# Designing a minibinder against a DUF4242 domain: a review of the edits

The target is a DUF4242 domain-containing protein from a Chloroflexia bacterium, and its chosen site poses a mixed chemical problem. Exposed leucine and proline side chains offer small greasy footholds, but aspartates and threonines surround them. A binder must cover the greasy spots while satisfying the polar, largely acidic rim. The binder here is a 91-residue helical minibinder.

Every structure and every change in binding below was computed by a structure prediction model; nothing was measured.

Target sequence: MTQYMVVHSPTDDSEVHTDPPTRLKEMAEDLGREDSFPRWINAYATDLTDDRIFSMWEAPNAASVRDAMERYGFLNHLDPKVFAIREWGPKDVLDVDNEGE

Starting binder sequence: SEEVRKFREYLEERLSKVKNPDVIAFVKFLMVIARRNAKKGVSLDDILRILYELVEKYSKELNFSDDIVELLRSVVRLLIMMEREEEEAAQ

A model of the two together, with the target as the first chain:
């Protein structure tokens, strides 16, 4: 299982869907559980100076994330770019002193 | 302008208190539609009309409260004001 970040951005492609997402609750119920495969973890929306949304996923591969987004029409008015990511932060930095990995 | 910035900050504060994710996603949708039509050369008056119609249609589908509908209509007005500033800056 790998973590993925999807950057949902406006596109220069003129053939983009004109419908807002209407199945967010259904997707949350189906893919929001910890045992979901793939699992939708979170989404982050920027302020009114930026059009992007960022979504966080756990999945076996990027294709399963793309398939899930297509199945639910998730933000299909935006162009998704899927990145495999590895999270790290202060806890990871501080755990070095305790012989962490 | 200062007037547009203050209006945007006010609406951002209002939006920060909205807990319904459908509203959050819908705001980003309106932003995409506004920019897309502006790039096609659609007049700002027509874009305003288009966006108001979308708010009315999808507020019914997504069951948004009257308070949310008025907030969304205010967001639409802001988007038009921002596009007008872009046009004036390009002159």
């Amino acid at each position: 299982m790998t973590q993925y970040m999807v950057v949902h951005s406006p596109t220069d492609d003129s053939e983009v869907h004109t419908d807002p997402p209407t199945r967010l609750k259904e997707m949350a119920e189906d893919l929001g559980r910890e045992d979901s495969f793939p699992r939708w973890i979170n989404a982050y929306a920027t302020d009114l100076t930026d059009d992007r949304i960022f979504s966080m996923w756990e999945a076996p591969n990027a294709a399963s994330v793309r398939d899930a987004m297509e199945r639910y029409g998730f933000l299909n008015h935006l162009d998704p770019k899927v990145f495999a990511i590895r999270e790290w932060g202060p806890k990871d930095v501080l755990d070095v002193d305790n012989e962490g990995e | 302008s200062e007037e547009v910035r203050k209006f945007r900050e006010y609406l951002e504060e209002r939006l920060s208190k909205v807990k319904n994710p459908d509203v959050i996603a819908f705001v980003k949708f309106l932003m995409v539609i506004a920019r897309r039509n502006a790039k096609k050369g659609v007049s700002l008056d027509d874009i305003l009309r288009i966006l108001y119609e979308l708010v009315e249609k999808y507020s019914k589908e997504l069951n948004f409260s009257d308070d949310i509908v008025e907030l969304l209509r205010s967001v639409v007005r802001l988007l038009i004001m921002m596009e007008r500033e872009e046009e004036e800056a390009a002159q």

In the starting model, the binder's first helix lay over the target's Leu48, using Arg8, Glu12 and Leu15. Its second helix carried Phe26 against the target's Pro20, Phe29 across Thr18, Asp19, Pro20 and His77, and Met31 against Leu48 and Asp51. Lys28 hydrogen-bonded to Thr46 and to the backbone of Thr46, Asp47 and Asp50. From the third helix, Tyr58 hydrogen-bonded to Asp19 and Leu62 packed against Thr22.

## Glutamate in place of Lys6

Glutamate in place of Lys6: binding was predicted to hold steady versus the starting design. Neither side chain had a steady contact with the target, which probably explains why reversing the charge mattered so little. The edit was not carried forward.

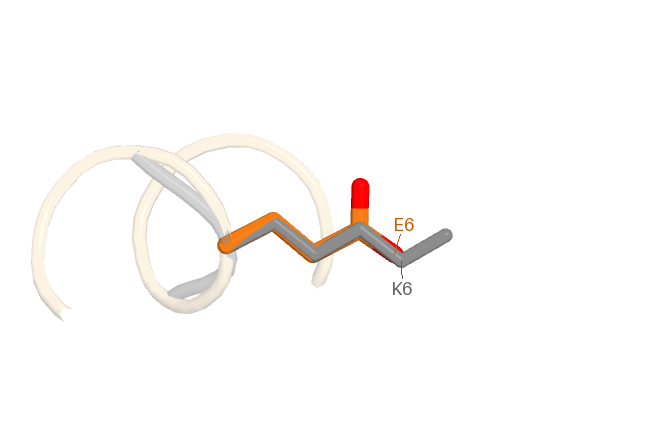
Glutamate in place of the binder's Lys6, with the old side chain in gray and the new one in orange; no target residue is close enough to be drawn. The close-ups each come from a single predicted structure, whose polar contacts are dashed; some don't hold up in repeat predictions, and the text doesn't count them.

## Alanine in place of Arg8

In the computational screen, alanine in place of Arg8 was predicted to weaken binding. Arg8 had lain along the target's Leu48 and Thr49, whereas Ala8 only grazed Leu48. The short side chain probably gave up useful contact area, and the binder's Leu78 settling onto Leu48 did not make up for it. Arg8 stayed.

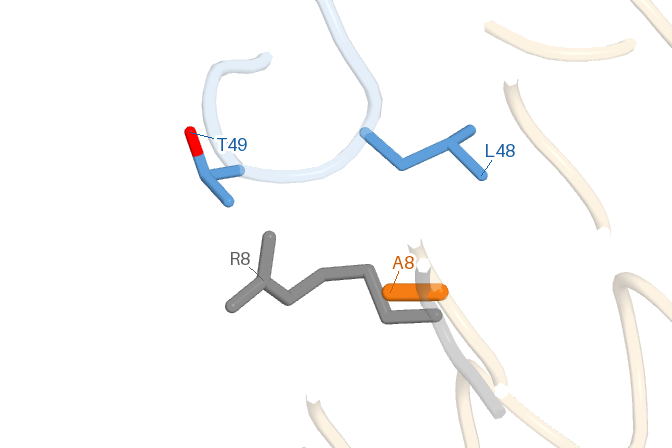
Alanine in place of the binder's Arg8, beside the target's Leu48 and Thr49.

## Phenylalanine in place of Leu78

When phenylalanine replaced Leu78, the complex with the target was predicted to be no different. Leu78, on the fourth helix, had only brushed the target's Leu48; Phe78 packed against it, and the binder's Leu11 joined in. Lys28 meanwhile lost its packing on Ala45, which may have offset the gain. The working design kept Leu78.

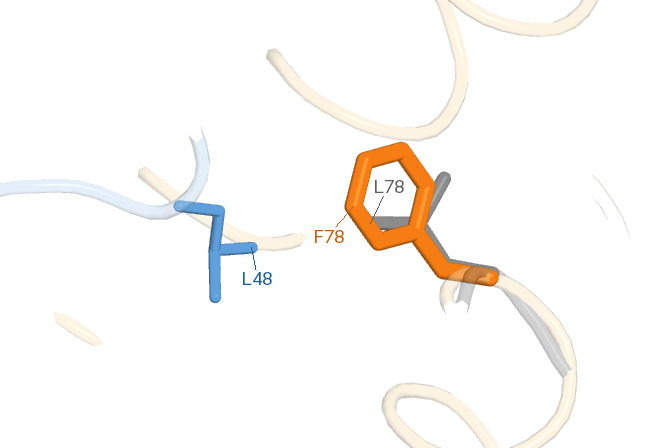
Phenylalanine in place of the binder's Leu78, near the target's Leu48.

## Phenylalanine in place of Leu15, isoleucine in place of Phe29

The engagement of this double variant with the target likely faded, and by a large margin. Phe15 still packed on the target's Leu48, but Ile29 lost Thr18, Asp19 and Pro20, keeping His77 and picking up Pro21. Losing the broad aromatic face at 29 may have hurt, though the two edits were not separated. Neither was kept.

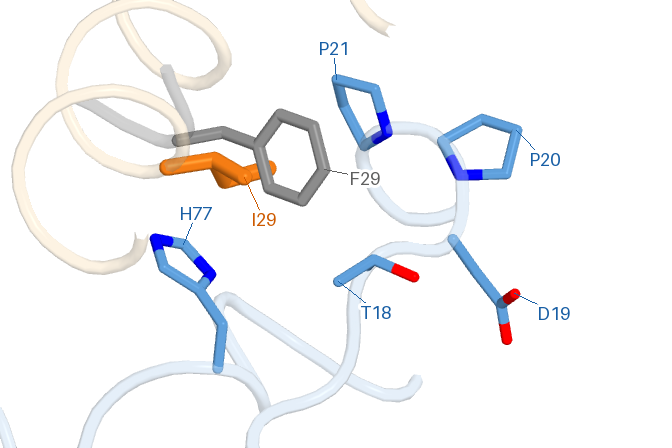
Isoleucine in place of the binder's Phe29, among the target's Thr18, Asp19, Pro20, Pro21 and His77.

## Valine in place of Leu15, leucine in place of Phe26, valine in place of Leu62

With these three edits together, binding was predicted to deteriorate sharply versus the working design. Val15 lost the target's Leu48 and Val62 lost Thr22, while Leu26 still packed on Pro20. Valine is shorter than leucine, so the two valines probably fell short of their partners. The trio was dropped, with no single edit identified as the cause.

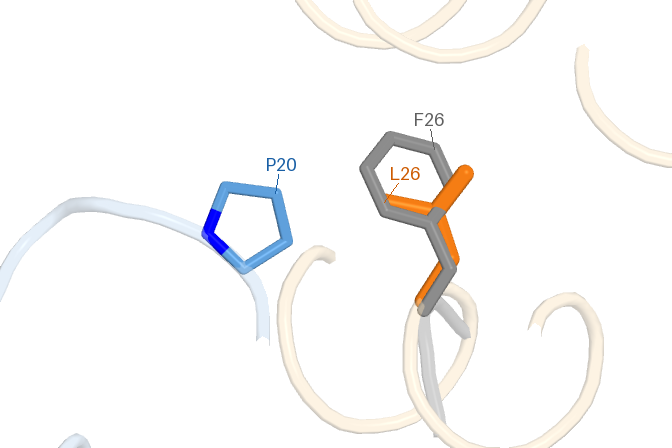
Leucine in place of the binder's Phe26, against the target's Pro20.

## Aspartate in place of Glu12, alanine in place of Phe29, valine in place of Ile80

In the computational screen, this triple edit was predicted to weaken binding. Asp12 preserved the contacts of Glu12, including the hydrogen bond to the backbone of the target's Leu48, and residue 80 touched nothing before or after. Ala29 kept only His77, now with a hydrogen bond from its own backbone. The lost aromatic bulk is the likeliest reason, but the edits came as a set. None was adopted.

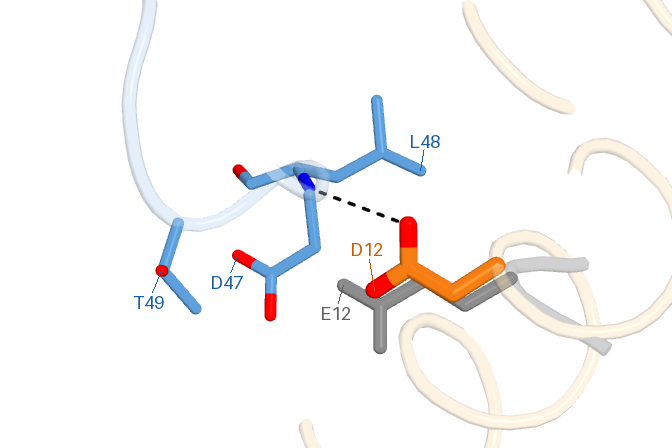
Aspartate in place of the binder's Glu12, near the target's Asp47, Leu48 and Thr49.

## Phenylalanine in place of Glu12, valine in place of Met31

When both edits were introduced, the complex was predicted to be much weaker. Phe12 packed on the target's Asp47 but lost Leu48, including the hydrogen bond to its backbone. Val31 kept Asp51 and also lost Leu48. A nonpolar ring cannot replace a carboxylate's hydrogen bond, which may be part of the cause, and a new salt bridge from the binder's Arg35 to Asp51 did not compensate. Glu12 and Met31 remained.

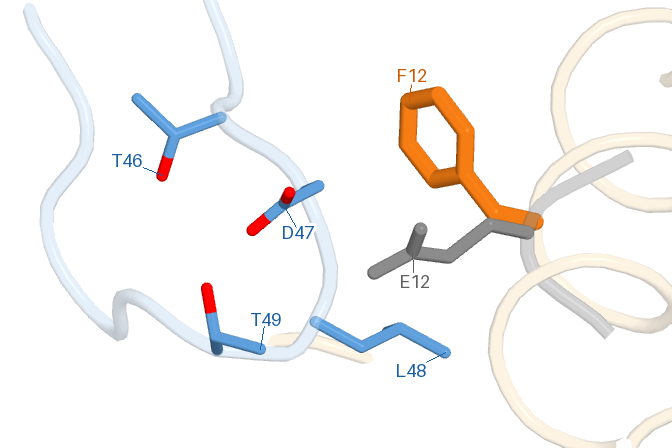
Phenylalanine in place of the binder's Glu12, near the target's Thr46, Asp47, Leu48 and Thr49.

## Lysine in place of Arg36, lysine in place of Leu54, tyrosine in place of Leu78

This triple variant's engagement with the target likely intensified. Arg36 had only skimmed the target, while Lys36 hydrogen-bonded to the backbone of Asp13. Tyr78 packed on Leu48, as did the binder's Leu11; Lys54 made no steady contact. Phe78 had earlier made the same Leu48 contact without a gain, so that packing alone may not be the reason. All three edits entered the working design.

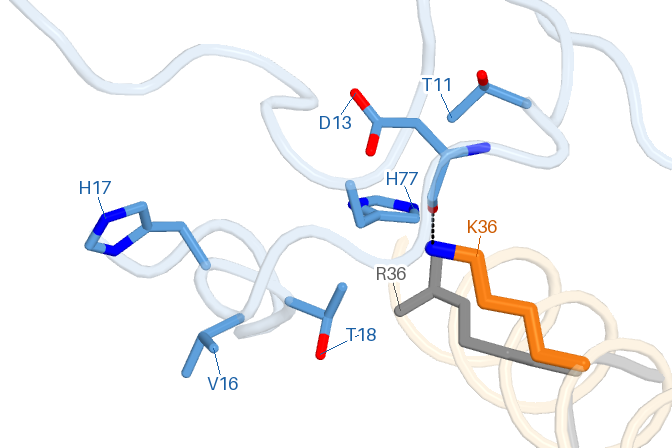
Lysine in place of the binder's Arg36, near the target's Thr11, Asp13, Val16, His17, Thr18 and His77.

## Aspartate in place of Glu12, isoleucine in place of Val55

With this pair, binding was predicted to improve over the working design. Asp12 kept everything Glu12 had: packing on the target's Asp47 and Leu48, the hydrogen bond to the backbone of Leu48, and an awkward closeness to the like-charged Asp47. Residue 55 had no steady contact either way. The contacts therefore do not explain the gain. Both edits were carried forward.

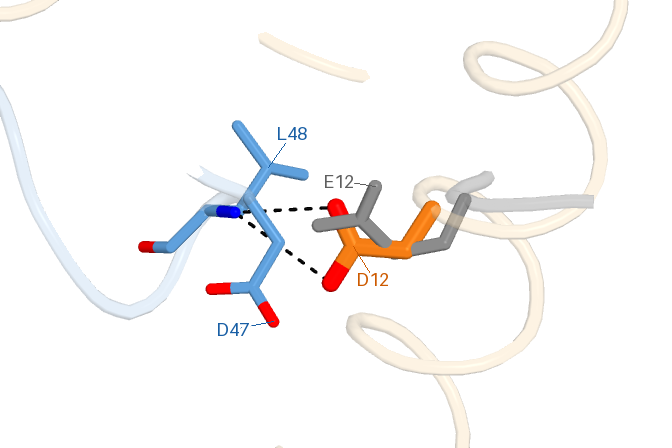
Aspartate in place of the binder's Glu12, near the target's Asp47 and Leu48.

## Valine in place of Leu15, tyrosine in place of Phe26

In the computational screen, this pair was predicted to weaken binding. Val15 lost the target's Leu48, probably for want of length, while Tyr26 still packed on Pro20. Lys36 also lost its hydrogen bond to the backbone of Asp13. The shares of the two edits cannot be told apart, and the working design kept Leu15 and Phe26.

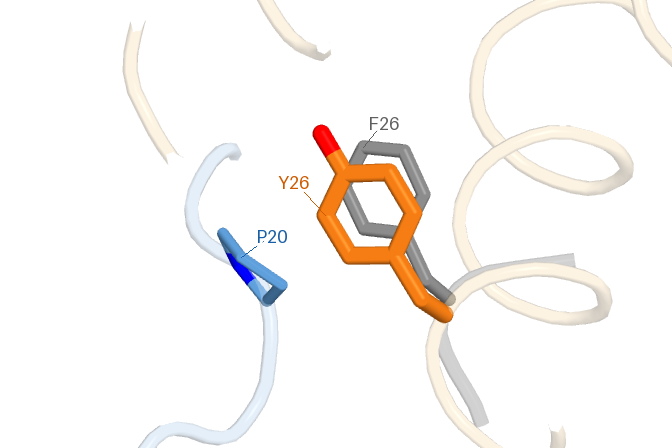
Tyrosine in place of the binder's Phe26, against the target's Pro20.

## Glycine in place of Pro21

When glycine replaced the binder's Pro21, the complex was predicted to be tighter. Both residues merely grazed the target's Leu24. Elsewhere, the binder's Ile33 began packing on Thr18, while Lys36 lost its hydrogen bond to the backbone of Asp13. These small shifts do not clearly account for the result. Gly21 joined the working design.

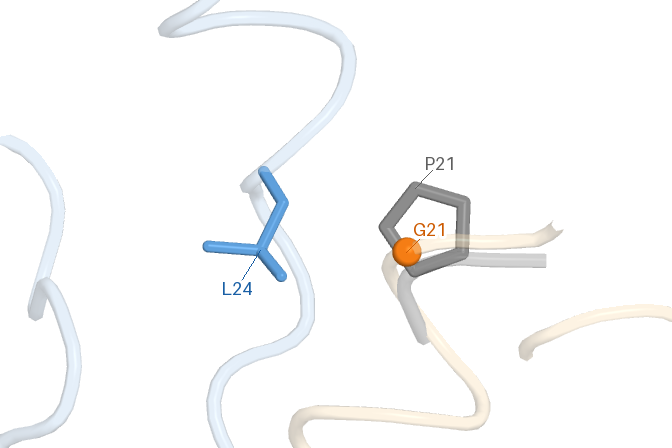
Glycine in place of the binder's Pro21, near the target's Leu24.

## Glutamine in place of Leu11, glutamate in place of Gly21

This double variant's engagement with the target likely faded. Gln11 only skimmed the target's Leu48, where Leu11 had packed, and Glu21 grazed Leu24 much as Gly21 had. Ile33 let go of Thr18, and Tyr58 of Thr22. A polar side chain facing a leucine is a plausible cost, though not one isolated here. Both edits were rejected.

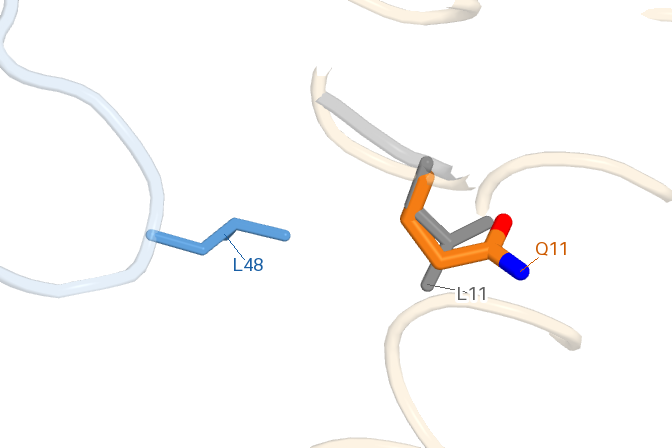
Glutamine in place of the binder's Leu11, near the target's Leu48.

## Tryptophan in place of Phe29, aspartate in place of Arg77

With these two edits, binding was predicted to hold steady versus the working design. Trp29 kept all of Phe29's contacts, added Pro21, and hydrogen-bonded to the backbone of the target's Thr18 and Asp19. In exchange, Tyr58 lost its hydrogen bond to Asp19, which may have balanced the gain. Residue 77 of the binder touched nothing. The working design was left as it was.

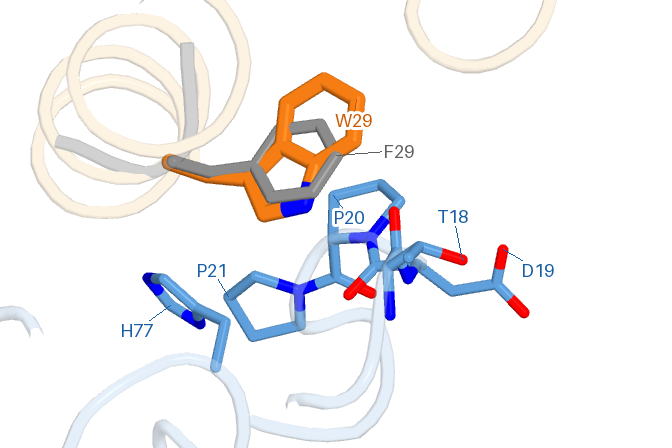
Tryptophan in place of the binder's Phe29, among the target's Thr18, Asp19, Pro20, Pro21 and His77.

## Asparagine in place of Phe26, lysine in place of Met31, asparagine in place of Lys36

In the computational screen, this trio was predicted to weaken binding. Lys31 formed a salt bridge with the target's Asp51 and hydrogen bonds to the backbone of Leu48 and Asp50, but gave up Met31's packing on Leu48. Asn26 still packed on Pro20, and Asn36 only grazed the target. Lost greasy contact may have outweighed the new polar bonds. None of the three was kept.

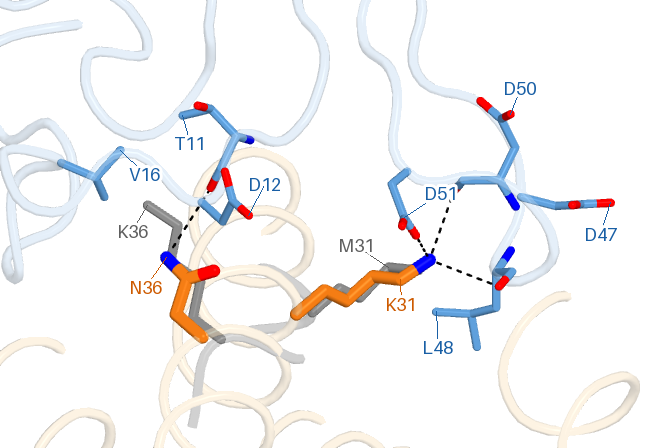
Lysine in place of the binder's Met31 and asparagine in place of its Lys36, near the target's Thr11, Asp12, Val16, Asp47, Leu48, Asp50 and Asp51.

## Glutamate in place of Asp22, lysine in place of Ala25, valine in place of Phe29

When these three edits were introduced, the complex was predicted to be far weaker. Glu22 and Lys25 both gained packing on the target's Leu24, and Lys25 also reached Leu75 and His77. Val29, however, kept only His77, losing Thr18, Asp19 and Pro20. The smaller, non-aromatic side chain probably contributed, but the trial cannot separate it from its companions. All three were discarded.

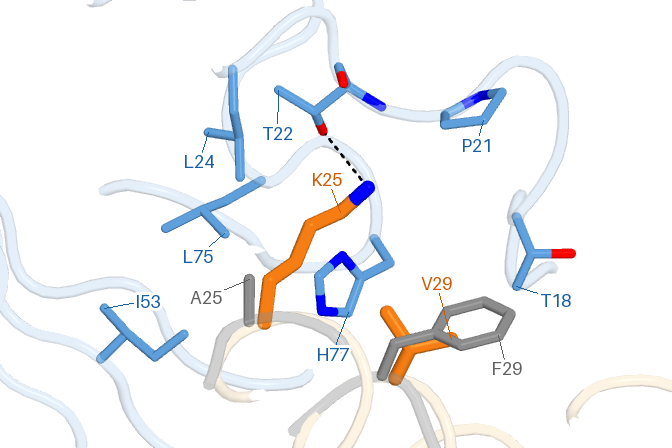
Lysine in place of the binder's Ala25 and valine in place of its Phe29, near the target's Thr18, Pro21, Thr22, Leu24, Ile53, Leu75 and His77.

## Asparagine in place of Leu11, methionine in place of Leu15, alanine in place of Leu62

This triple variant's engagement with the target likely faded. Asn11 barely met the target's Leu48, Met15 lost it, and Ala62 lost Thr22. Three weakened nonpolar contacts offer a reasonable explanation, without showing which mattered most. The three leucines stayed.

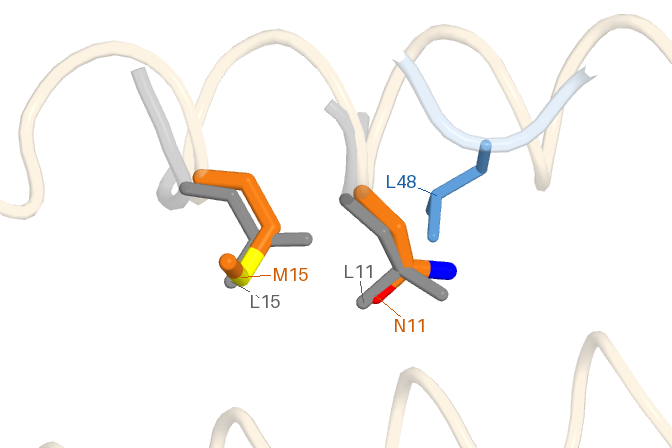
Asparagine in place of the binder's Leu11 and methionine in place of its Leu15, near the target's Leu48.

## Leucine in place of Asp22, valine in place of Ile24, threonine in place of Lys36

With this set, binding was predicted to deteriorate versus the working design. Leu22 packed on the target's Leu24 and Thr36 on Val16, while Val24 grazed Ala45 as Ile24 had. Ile33 lost Thr18 and Leu62 lost Thr22, so contacts were traded rather than simply lost, and the cause remains unclear. None of the edits was adopted.

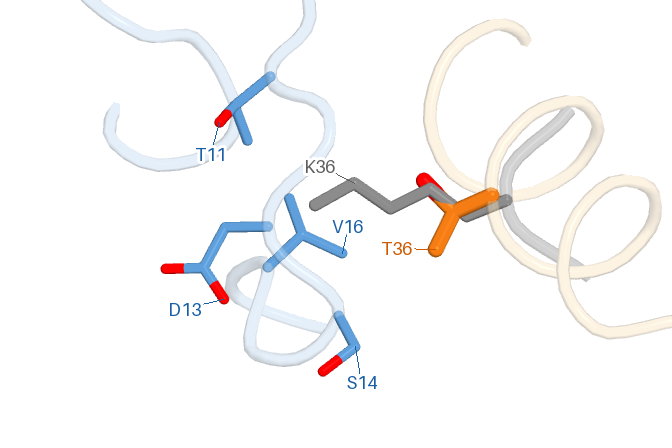
Threonine in place of the binder's Lys36, near the target's Thr11, Asp13, Ser14 and Val16.

## The best design

The best design was the one carrying Asp12, Gly21, Lys36, Lys54, Ile55 and Tyr78. Its binding was predicted to be far stronger than the starting design's, with a confidently modelled interface.

Best binder sequence: SEEVRKFREYLDERLSKVKNGDVIAFVKFLMVIARKNAKKGVSLDDILRILYEKIEKYSKELNFSDDIVELLRSVVRYLIMMEREEEEAAQ

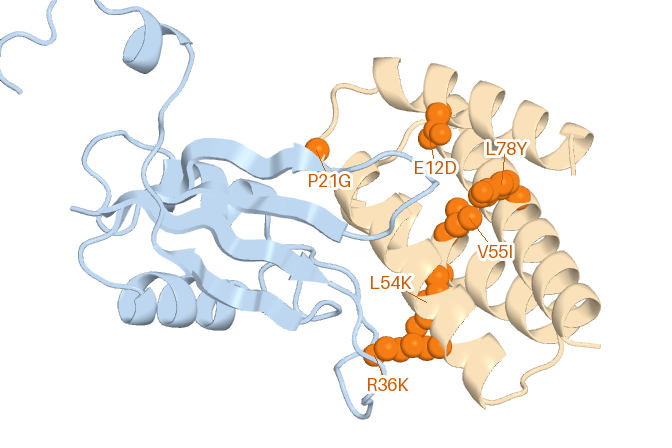
The whole complex, with the target in pale blue, the binder in pale orange, and the side chains that differ from the starting design as orange spheres.

## What this target wants from a binder

The predictions favored a nonpolar cover over the target's Leu48. Binder positions 11 and 15 appeared to want leucine: polar replacements at 11 and valine or methionine at 15 lost contact and accompanied weaker binding, always alongside other edits. Phe15 kept the contact yet also sat in a much weaker variant. Arg8 has the clearest support, since its replacement by alanine was tested alone. At 78, phenylalanine alone was neutral, while tyrosine arrived with a successful trio.

Position 29 favored a large aromatic side chain against Thr18, Asp19, Pro20 and His77. Tryptophan held level, while isoleucine, valine and alanine all appeared in weaker variants. Phenylalanine at 26 and leucine at 62 are sensible defaults, though their replacements were never tested alone. Met31 is another, because neither valine nor a salt-bridging lysine kept its packing on Leu48.

At position 12, a short acidic residue that hydrogen-bonds to the backbone of Leu48 looked suitable despite the nearby Asp47; phenylalanine did not. Lys28 and Tyr58 supplied polar contacts to the rim and were never varied, so keeping them is prudent rather than proven. Glycine at 21 was favored over proline in a clean comparison, for reasons the contacts leave open.

The main things to avoid, on these predictions, are trimming the aromatic at 29, placing polar groups over Leu48, and assuming that a new salt bridge will repay lost nonpolar packing.